# Mutating a minibinder against a Crp/Fnr family regulator

This site posed a problem of mixed chemistry. The target, a Crp/Fnr family transcriptional regulator from Actinomycetota, presented acidic and basic side chains close together, alongside a nonpolar surface built from strand, helix and loop residues. A binder had to cover that surface while accommodating both kinds of charge.

Target sequence: MATLTPLSARQSNGSTEQGRPALSRLDLFDGIPRRDLDLLDARLPLIRWPREADAPAALTRGDHLYIVRQGRIALSDVTPQGQEVTTTIVEPGAVYSSLGLEQAAPAIALEASAVTPLPVHAIEALVTRYPRFGVNLAVALTGRLANLRQTVGIVSEMRVEDRLRRRLHQIAEQIGTAAPEGVRIGLDLTHAQWASLIGASREAVTTAFGKLRAASEVEMEGRSITIPWAAMNAADAPPAALAS

Starting binder, 93 residues: MTNEELYELAERIKEGSPMPFSQKKKVFFHASVRFMANEGKDTPERRNARENTKIMLKFIKDHLIEMAKDDEDVGEFLRDEGEYLEMLEKKLA

Folding the sequences together gives this model.
Amino acid sequence: MATLTPLSARQSNGSTEQGRPALSRLDLFDGIPRRDLDLLDARLPLIRWPREADAPAALTRGDHLYIVRQGRIALSDVTPQGQEVTTTIVEPGAVYSSLGLEQAAPAIALEASAVTPLPVHAIEALVTRYPRFGVNLAVALTGRLANLRQTVGIVSEMRVEDRLRRRLHQIAEQIGTAAPEGVRIGLDLTHAQWASLIGASREAVTTAFGKLRAASEVEMEGRSITIPWAAMNAADAPPAALAS
Amino acid sequence: MTNEELYELAERIKEGSPMPFSQKKKVFFHASVRFMANEGKDTPERRNARENTKIMLKFIKDHLIEMAKDDEDVGEFLRDEGEYLEMLEKKLA
């Protein structure tokens, strides 16, 4: 018997009109009393960032910590040849930093997002007031570093289909949603955007998706991607040369 | 997440150690994926994943009840994962 009563109430319009993402939903603020979080939220700036837009000016400054409260932000670098490579997807509760830098890394919103910029002095005040915030921040940054180390390994794979497979599973682990048919990736990305994520050409990505689909490693409906349950262990498979 | 990391986090949850809801959800996700990805097998790994999934499902449902009056997280979670949760409850029964 289902133990959850479906809340069939229509979407609360408040969540889509002016609703602020609650700070208590973010790991960064874990362990801080809800009353204190409400008071803090009233004082923190919140910058809306439309889907597929470049960063608003308020979110490009150096010496800031940027807290993603809603949505998904893609950080990128540019190779010496001018090619854009997406290094990081930052989800709610995660942060990205320009501390010690003249400006933030290039970024784009993958979906409608909300970000709080914290200048370095505000960070100091928060850590002083809430020592737990300091620990939470260290954990968040450590997780981002671990994700980046994994990404370096992924983009170093020789074969584009191997890069795509491992990146898909990495993203599914980070932001995927479990469903009866498998793990859904809730990003609506073009093949050009996937190419930036794995450091390949759009054409090579298209071919790689074809191979993964033919092997039943992904199911695609338009740009919607699901990793079937039978394929969830594919990223742990030995390199293809060993498998032949 | 490695099996070792999952087992360690699951033990912390079982012991009542403090953990953010989002991290509890992540542990649930990884346990349930192992349970689902190995459907039909009778291995210690699947039996452990089954037990961990049952425990995490209980913690998630308890959290949803606690937050019922705040509603946005519950609605979003039920829309995205409610069908999966119901399927898991039936498979774990």
């Amino acid at each position: 018997m289902a133990t959850l009563t479906p809340l069939s109430a229509r979407q609360s319009n408040g969540s889509t009109e002016q609703g602020r993402p609650a700070l208590s939903r973010l790991d960064l603020f874990d362990g801080i009393p809800r009353r204190d979080l409400d008071l803090l939220d009233a004082r923190l700036p919140l910058i809306r960032w439309p889907r597929e837009a470049d960063a608003p000016a308020a979110l490009t400054r150096g010496d800031h910590l940027y807290i993603v409260r809603q949505g998904r932000i893609a950080l990128s670098d540019v190779t010496p040849q001018g090619q854009e490579v997406t290094t990081t997807i930052v989800e709610p509760g995660a942060v990205y930093s320009s501390l010690g830098l003249e400006q933030a890394a290039p970024a784009i919103a993958l979906e409608a997002s909300a970000v709080t910029p914290l200048p370095v002095h505000a960070i100091e005040a928060l850590v002083t007031r809430y020592p737990r915030f300091g620990v939470n921040l260290a954990v968040a940054l450590t997780g981002r570093l671990a994700n980046l180390r994994q990404t370096v390994g992924i983009v170093s794979e020789m074969r584009v289909e191997d890069r795509l497979r491992r990146r898909l599973h990495q993203i599914a682990e980070q932001i995927g949603t479990a469903a009866p048919e498998g793990v859904r990736i809730g990003l609506d990305l073009t093949h050009a955007q996937w190419a930036s994520l794995i450091g390949a050409s759009r054409e090579a990505v298209t071919t790689a998706f074809g191979k993964l689909r033919a092997a039943s490693e992904v199911e695609m409906e338009g740009r919607s991607i699901t990793i079937p349950w039978a394929a969830m262990n594919a990223a742990d498979a030995p390199p293809a040369a060993l498998a032949s | 997440m490695t099996n070792e990391e999952l087992y360690e986090l699951a033990e912390r949850i079982k012991e009542g150690s403090p953990m953010p809801f989002s991290q509890k959800k992540k542990v649930f996700f990884h346990a349930s994926v192992r349970f689902m990805a190995n459907e039909g097998k009778d291995t210690p790994e699947r039996r452990n994943a089954r037990e961990n999934t049952k425990i995490m499902l209980k913690f998630i449902k308890d959290h949803l009840i606690e937050m019922a009056k705040d509603d946005e997280d519950v609605g979003e979670f039920l829309r995205d994962e409610g069908e999966y949760l119901e399927m898991l409850e039936k498979k774990l029964a």

All structures and binding effects here were computed and would need experimental confirmation.

The starting binder approached mainly through helices 2 and 4. Its F29, V33, M36 and Y84 covered a patch including target A178, V183 and W229, while its D73 and E76 paired with target R25. Each mutant was made from the best design so far.

## D73→N

With D73→N, the binder's predicted affinity stayed about where it was. In helix 4, the aspartate had formed a salt bridge with target R25. The neutral asparagine still lay against that arginine and hydrogen-bonded to it in a shifted pose, which may have compensated for the lost charge pair. The starting design was retained.

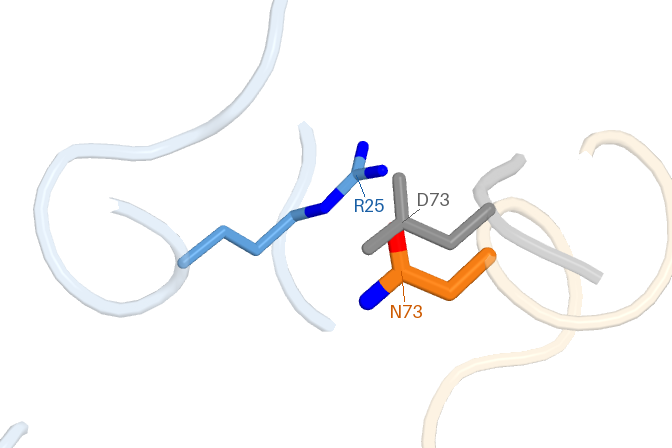
D73→N beside target R25, with the old side chain in gray, the new one in orange and the target in blue. The close-ups each come from a single predicted structure, whose polar contacts are dashed; a bond that most other predictions lack is treated as absent in the text.

## V33→N and L64→F

Together, V33→N and L64→F sharply reduced predicted target engagement and were dropped. Binder V33, in helix 2, had rested against target W229 and M232, whereas L64 in helix 3 had no steady contact. The mutant could not be placed reliably. A polar amide probably suited that nonpolar patch poorly, but the larger residue at 64 could also have disturbed the binder's fold.

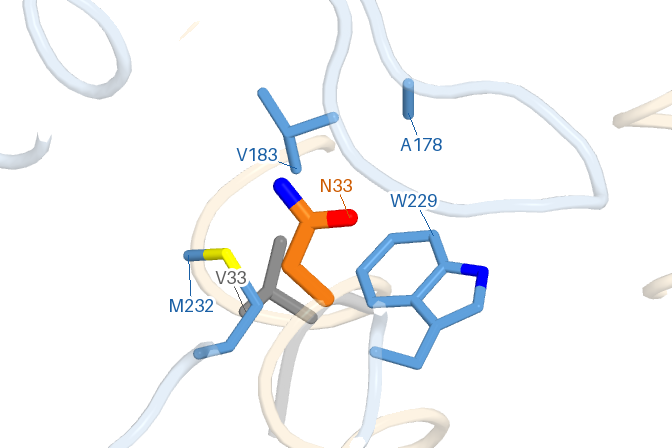
V33→N overlaid on the earlier pose, near target A178, V183, W229 and M232.

## S22→D and D71→N

The mutant carrying S22→D and D71→N was predicted to bind far better than the best design so far. In helix 2, S22 had hydrogen-bonded to target D27; the new aspartate instead lay against target R25 and formed a salt bridge with it. Binder loop position 71 had no steady contact before or after.

As the pose shifted, binder R12 gained a salt bridge to target D30, and binder P20 settled against target R25 and L26. Binder D73 lost its hold on R25, and binder V33 left target M232. The new charge pairing was a plausible source of the gain, although neither mutation was tested alone. Both were carried forward.

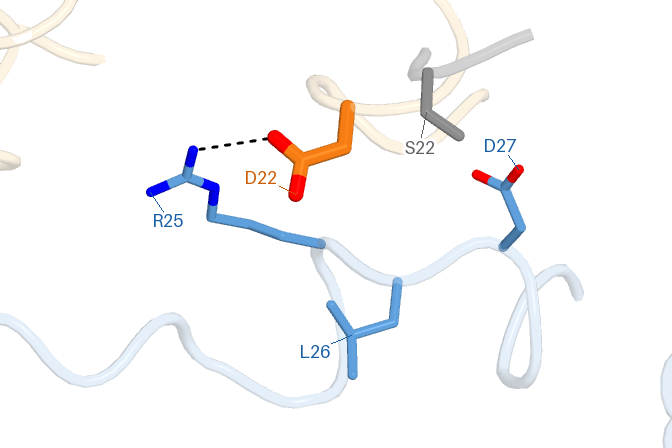
S22→D with target R25, L26 and D27.

## H30→R

Against the new best design so far, H30→R ranked far lower for predicted binding. The helix 2 histidine had leaned on target E173. Arginine might have been expected to pair with that glutamate, yet no dependable pose emerged. The compact ring may have fitted where a long, charged chain could not, and histidine stayed.

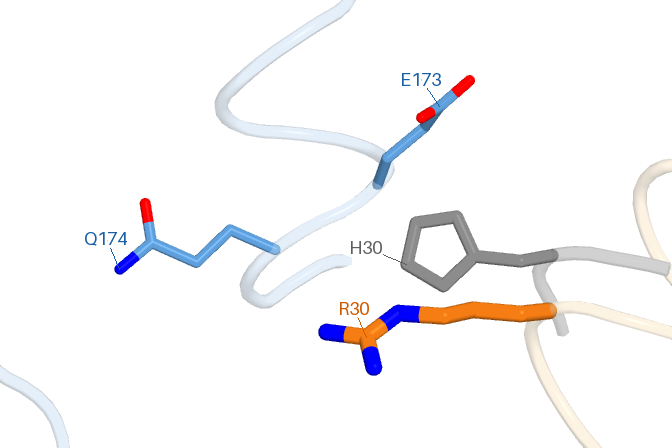
H30→R with target E173 and Q174.

## M1→S and N3→M

For M1→S with N3→M, the prediction was much weaker binding, and neither was kept. Binder M1 had made a backbone hydrogen bond to target E173, while N3 in helix 1 had no regular partner on the target. The mutant's placement was uncertain. Serine offers the same backbone groups as methionine, so the contacts did not readily explain the loss.

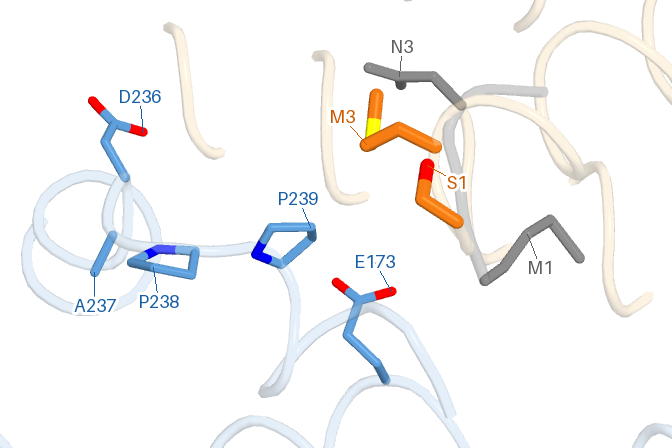
M1→S and N3→M with target E173, D236, A237, P238 and P239.

## R34→F

With R34→F, modelled affinity fell steeply. Binder R34, in helix 2, had made no steady target contact, yet replacing it left the binding mode unresolved. Removing the arginine may have affected the binder itself, but no lost contact accounted for the result. Arginine was retained.

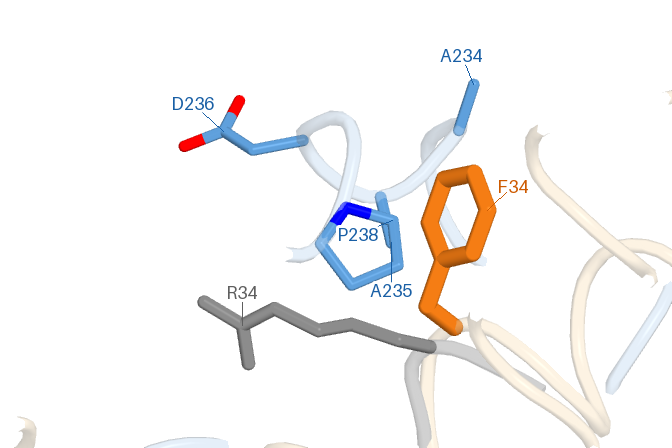
R34→F overlaid on the earlier pose, near target A234, A235, D236 and P238.

## K26→L

The effect of K26→L was a large drop in predicted engagement. This helix 2 lysine had formed a salt bridge with target D27, and the mutant found no reliable pose. Leucine is shorter and uncharged, so it probably left the aspartate without a suitable partner. Lysine stayed.

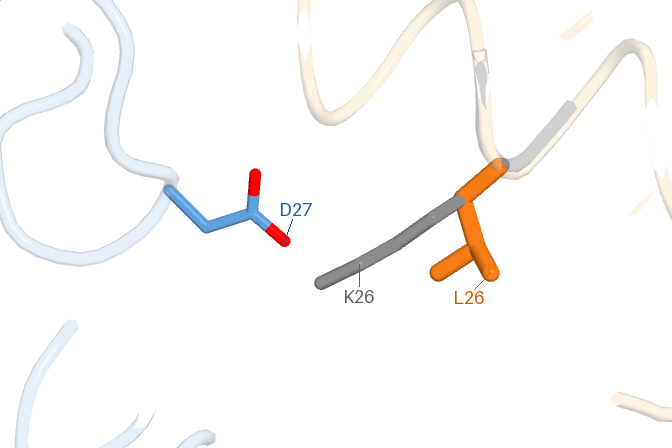
K26→L overlaid on the earlier pose, near target D27.

## H30→R and Y84→H

The mutant combining H30→R and Y84→H was judged far worse in predicted binding and was discarded. Binder H30 had contacted target E173, and Y84 in helix 4 had covered target A178, A179 and W229. No trustworthy arrangement remained. A smaller, more polar ring might cover that patch less well, but H30→R had been damaging alone, so the cost of Y84→H was unknown.

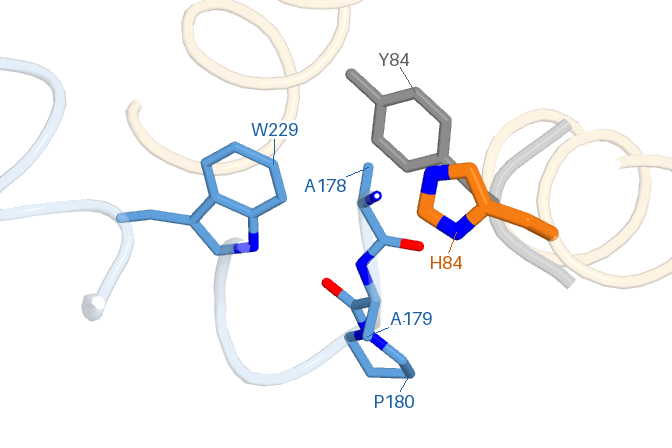
Y84→H with target A178, A179, P180 and W229.

## Y7→L and R34→F

Benchmarked against the best design so far, Y7→L with R34→F ranked far lower for computed binding. Neither original residue had touched the target consistently. Now binder L7 in helix 1 met target L242, and binder F34 met target P238. However, the pose moved, separating binder R12 from target D30 and binder P20 from target R25 and L26. The added nonpolar contacts apparently did not repay those losses, and the pair was dropped.

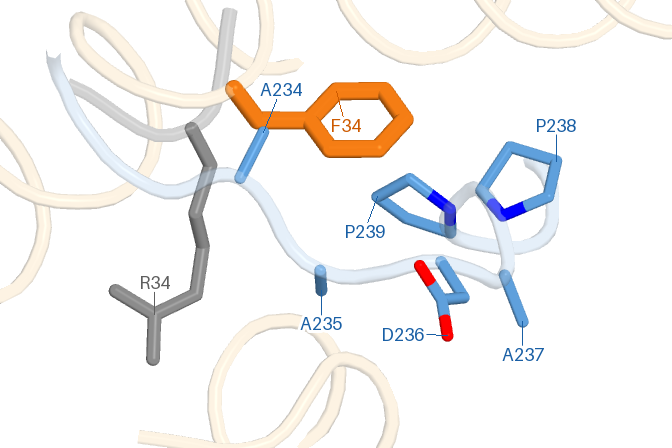
R34→F with target residues A234 through P239.

## F21→M

For F21→M, the prediction was greatly weakened binding. The helix 2 phenylalanine had only grazed target R25, but the methionine mutant could not be positioned with confidence. So light a contact explained little; the rigid ring may have supported the neighbouring binder residues P20 and D22. Phenylalanine was kept.

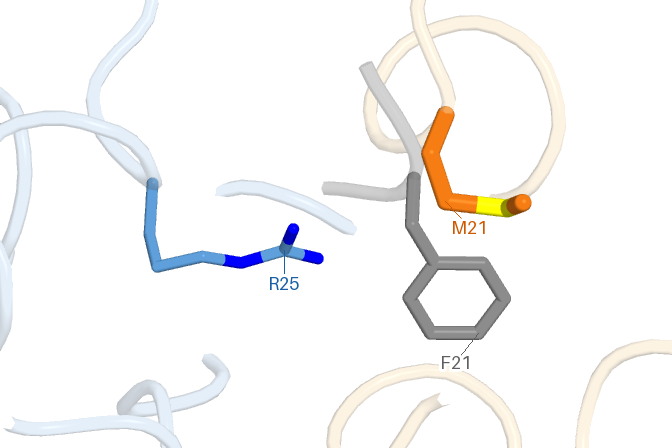
F21→M with target R25.

## R34→E and E83→R

With the charge reversals R34→E and E83→R, predicted affinity fell a long way. Binder R34 had lacked a steady contact, while E83 in helix 4 had rested on target P180. The mutant had no well-defined pose. Arginine at 83 might have been repelled by nearby target R184, but the two mutations' effects could not be separated. Neither was adopted.

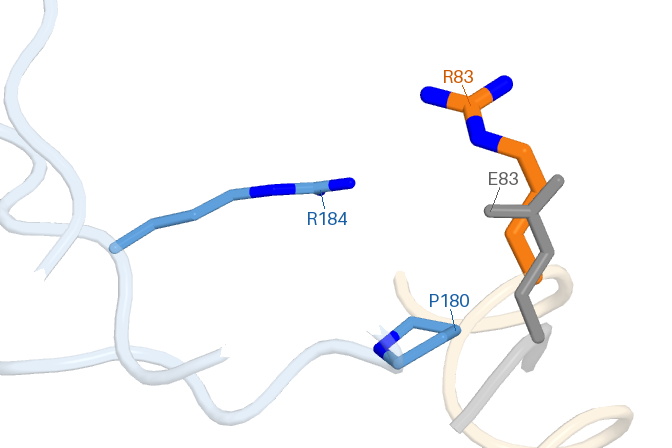
E83→R overlaid on the earlier pose, near target P180 and R184.

## N3→L and V33→I

N3→L with V33→I greatly reduced modelled engagement and was set aside. Binder position 3 still had no steady contact, and I33 lay against target W229 as valine had. The pose nevertheless shifted, and binder M1 lost its backbone hydrogen bond to target E173. The slightly bulkier isoleucine may have displaced helix 2, or leucine may have altered the binder's N-terminus.

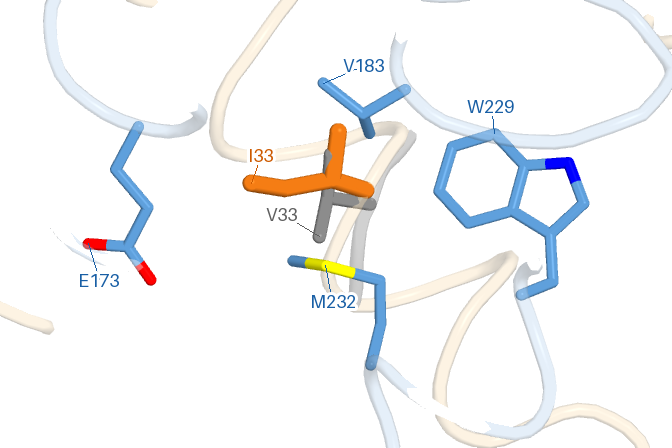
V33→I with target E173, V183, W229 and M232.

## E11→T and F29→L

The mutant with E11→T and F29→L was predicted to bind far worse and was not kept. In helix 1, E11 had made no lasting contact, but F29 in helix 2 had spanned target E173, G176, A178 and V183. No convincing pose was found. Leucine probably covered less of this surface than the flat ring, though E11→T could have contributed.

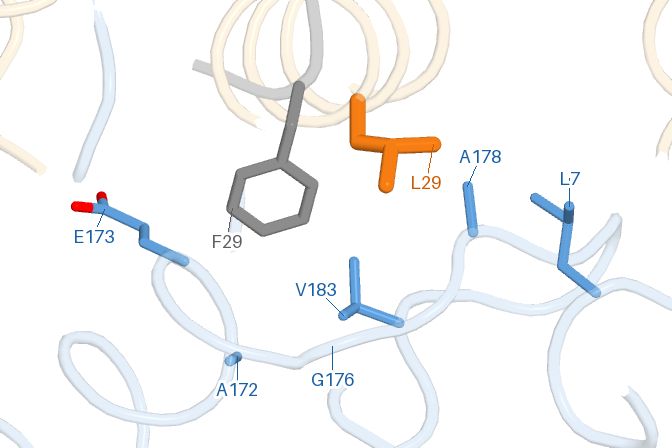
F29→L with target L7, A172, E173, G176, A178 and V183.

## F29→I

Compared with the best design so far, F29→I ranked far lower for predicted binding. Without the ring that had reached across target E173, G176, A178 and V183, the binder's placement became uncertain. Isoleucine is also nonpolar, so this single mutation suggested that size and shape mattered beyond hydrophobicity. Phenylalanine stayed.

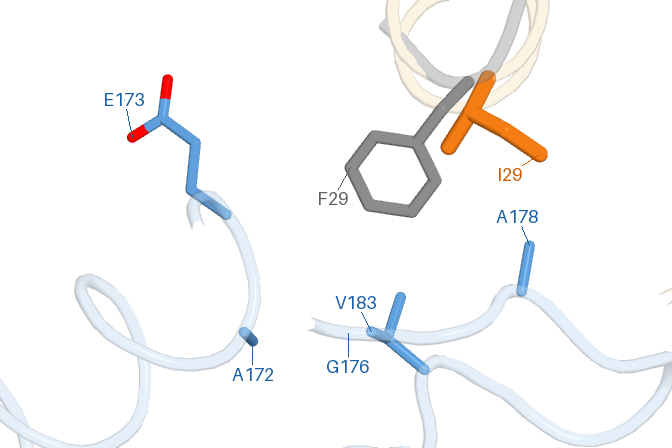
F29→I overlaid on the earlier pose, near target A172, E173, G176, A178 and V183.

## H30→R and M36→Y

For H30→R with M36→Y, computed binding was much weaker, and both were discarded. In helix 2, H30 had touched target E173 and M36 had lain against target W229. The mutant gave no reliable complex. Tyrosine is less adaptable than methionine, but H30→R alone could have accounted for the decline.

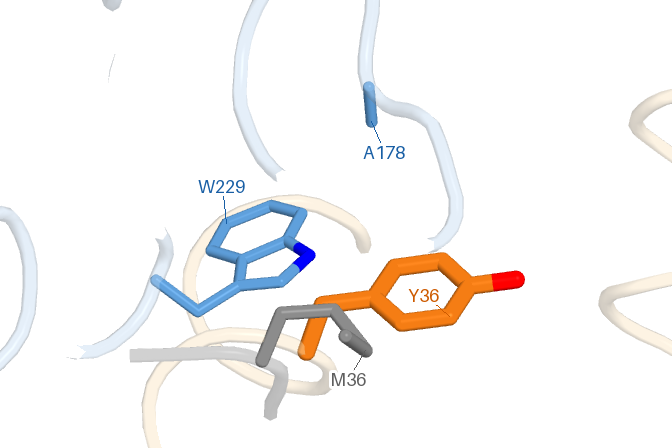
M36→Y with target A178 and W229.

## F21→Q and R34→K

With F21→Q and R34→K, predicted affinity fell steeply, and neither was kept. Glutamine lost the faint contact that binder F21 had made with target R25, while lysine, like the arginine before it, had no regular target partner. In the altered pose, binder R12 parted from target D30 and binder P20 from target R25 and L26. This fitted a supporting role for the F21 ring, although R34→K could have contributed despite preserving the charge.

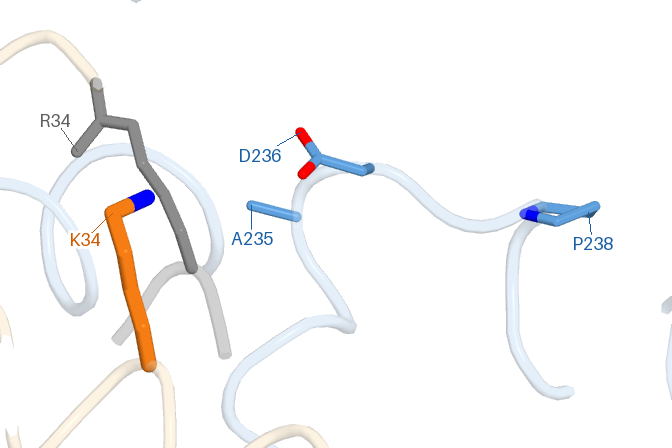
R34→K with target A235, D236 and P238.

## V33→Y

V33→Y sharply reduced expected target engagement. The binder's small valine had sat against target W229, whereas the tyrosine mutant had no settled pose. Its large ring probably crowded the patch. Valine was retained, and the earlier asparagine and isoleucine mutants, though each carried a second mutation, were consistent with a snug nonpolar fit.

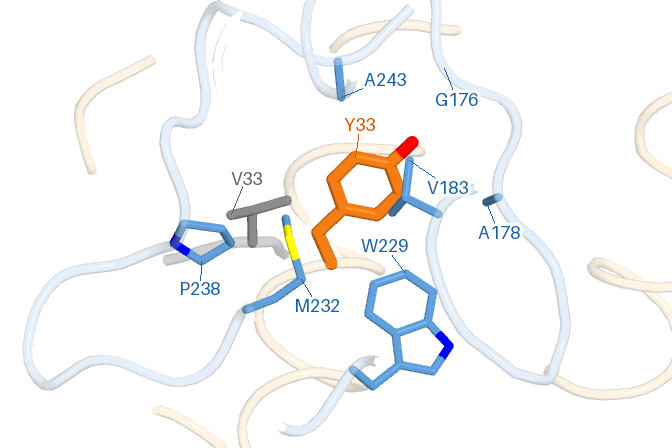
V33→Y with target G176, A178, V183, W229, M232, P238 and A243.

## K41→E

The K41→E mutant was judged better in predicted binding than the best design so far and was carried forward. This binder loop position had no steady target contact with either charge, so the benefit was probably indirect. As the pose adjusted, binder D73 regained its salt bridge with target R25, binder E83 formed one with target R184, and binder F29 exchanged target A178 for T177. Binder M1 lost its backbone hydrogen bond to target E173, and binder E72 its salt bridge with target R34. The gains may have outweighed the losses, but the contacts did not show why the charge reversal moved the binder.

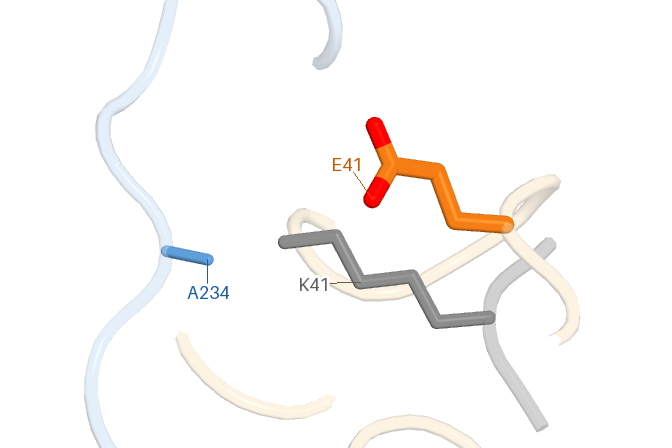
K41→E with target A234.

## S22→D, D71→N and K41→E together

The best design overall carried S22→D, D71→N and K41→E. It was predicted to bind far better than the starting binder, and its interface was modelled with confidence.

Final binder: MTNEELYELAERIKEGSPMPFDQKKKVFFHASVRFMANEGEDTPERRNARENTKIMLKFIKDHLIEMAKDNEDVGEFLRDEGEYLEMLEKKLA

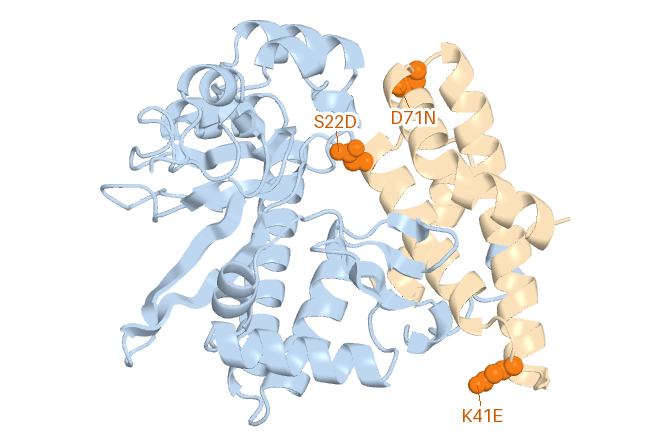
The whole final complex, with the target pale blue, the binder pale orange and the side chains changed by S22→D, D71→N and K41→E as orange spheres.

## What this target wanted from a binder

The predictions favored matching the target's charges one by one. Acidic binder residues at 22 and 73 met target R25, and another at 83 met target R184, while the binder's basic K26 and R12 paired with target D27 and D30, respectively. Glutamate was also preferred to lysine at binder position 41, without a direct contact.

For packing, they favored the binder's flat F29 ring over target G176 and V183, a compact H30 against target E173, and a small nonpolar V33 against target W229 and M232. Binder P20 and F21 lay against target R25. Binder M36 and Y84 extended the nonpolar cover, although neither was mutated alone.

The changes to avoid, by these predictions, were replacing the binder's rings at 21 or 29 with nonaromatic chains, removing the charge at 26, putting arginine at 30, enlarging 33, and exchanging the arginine at 34 for an aromatic ring.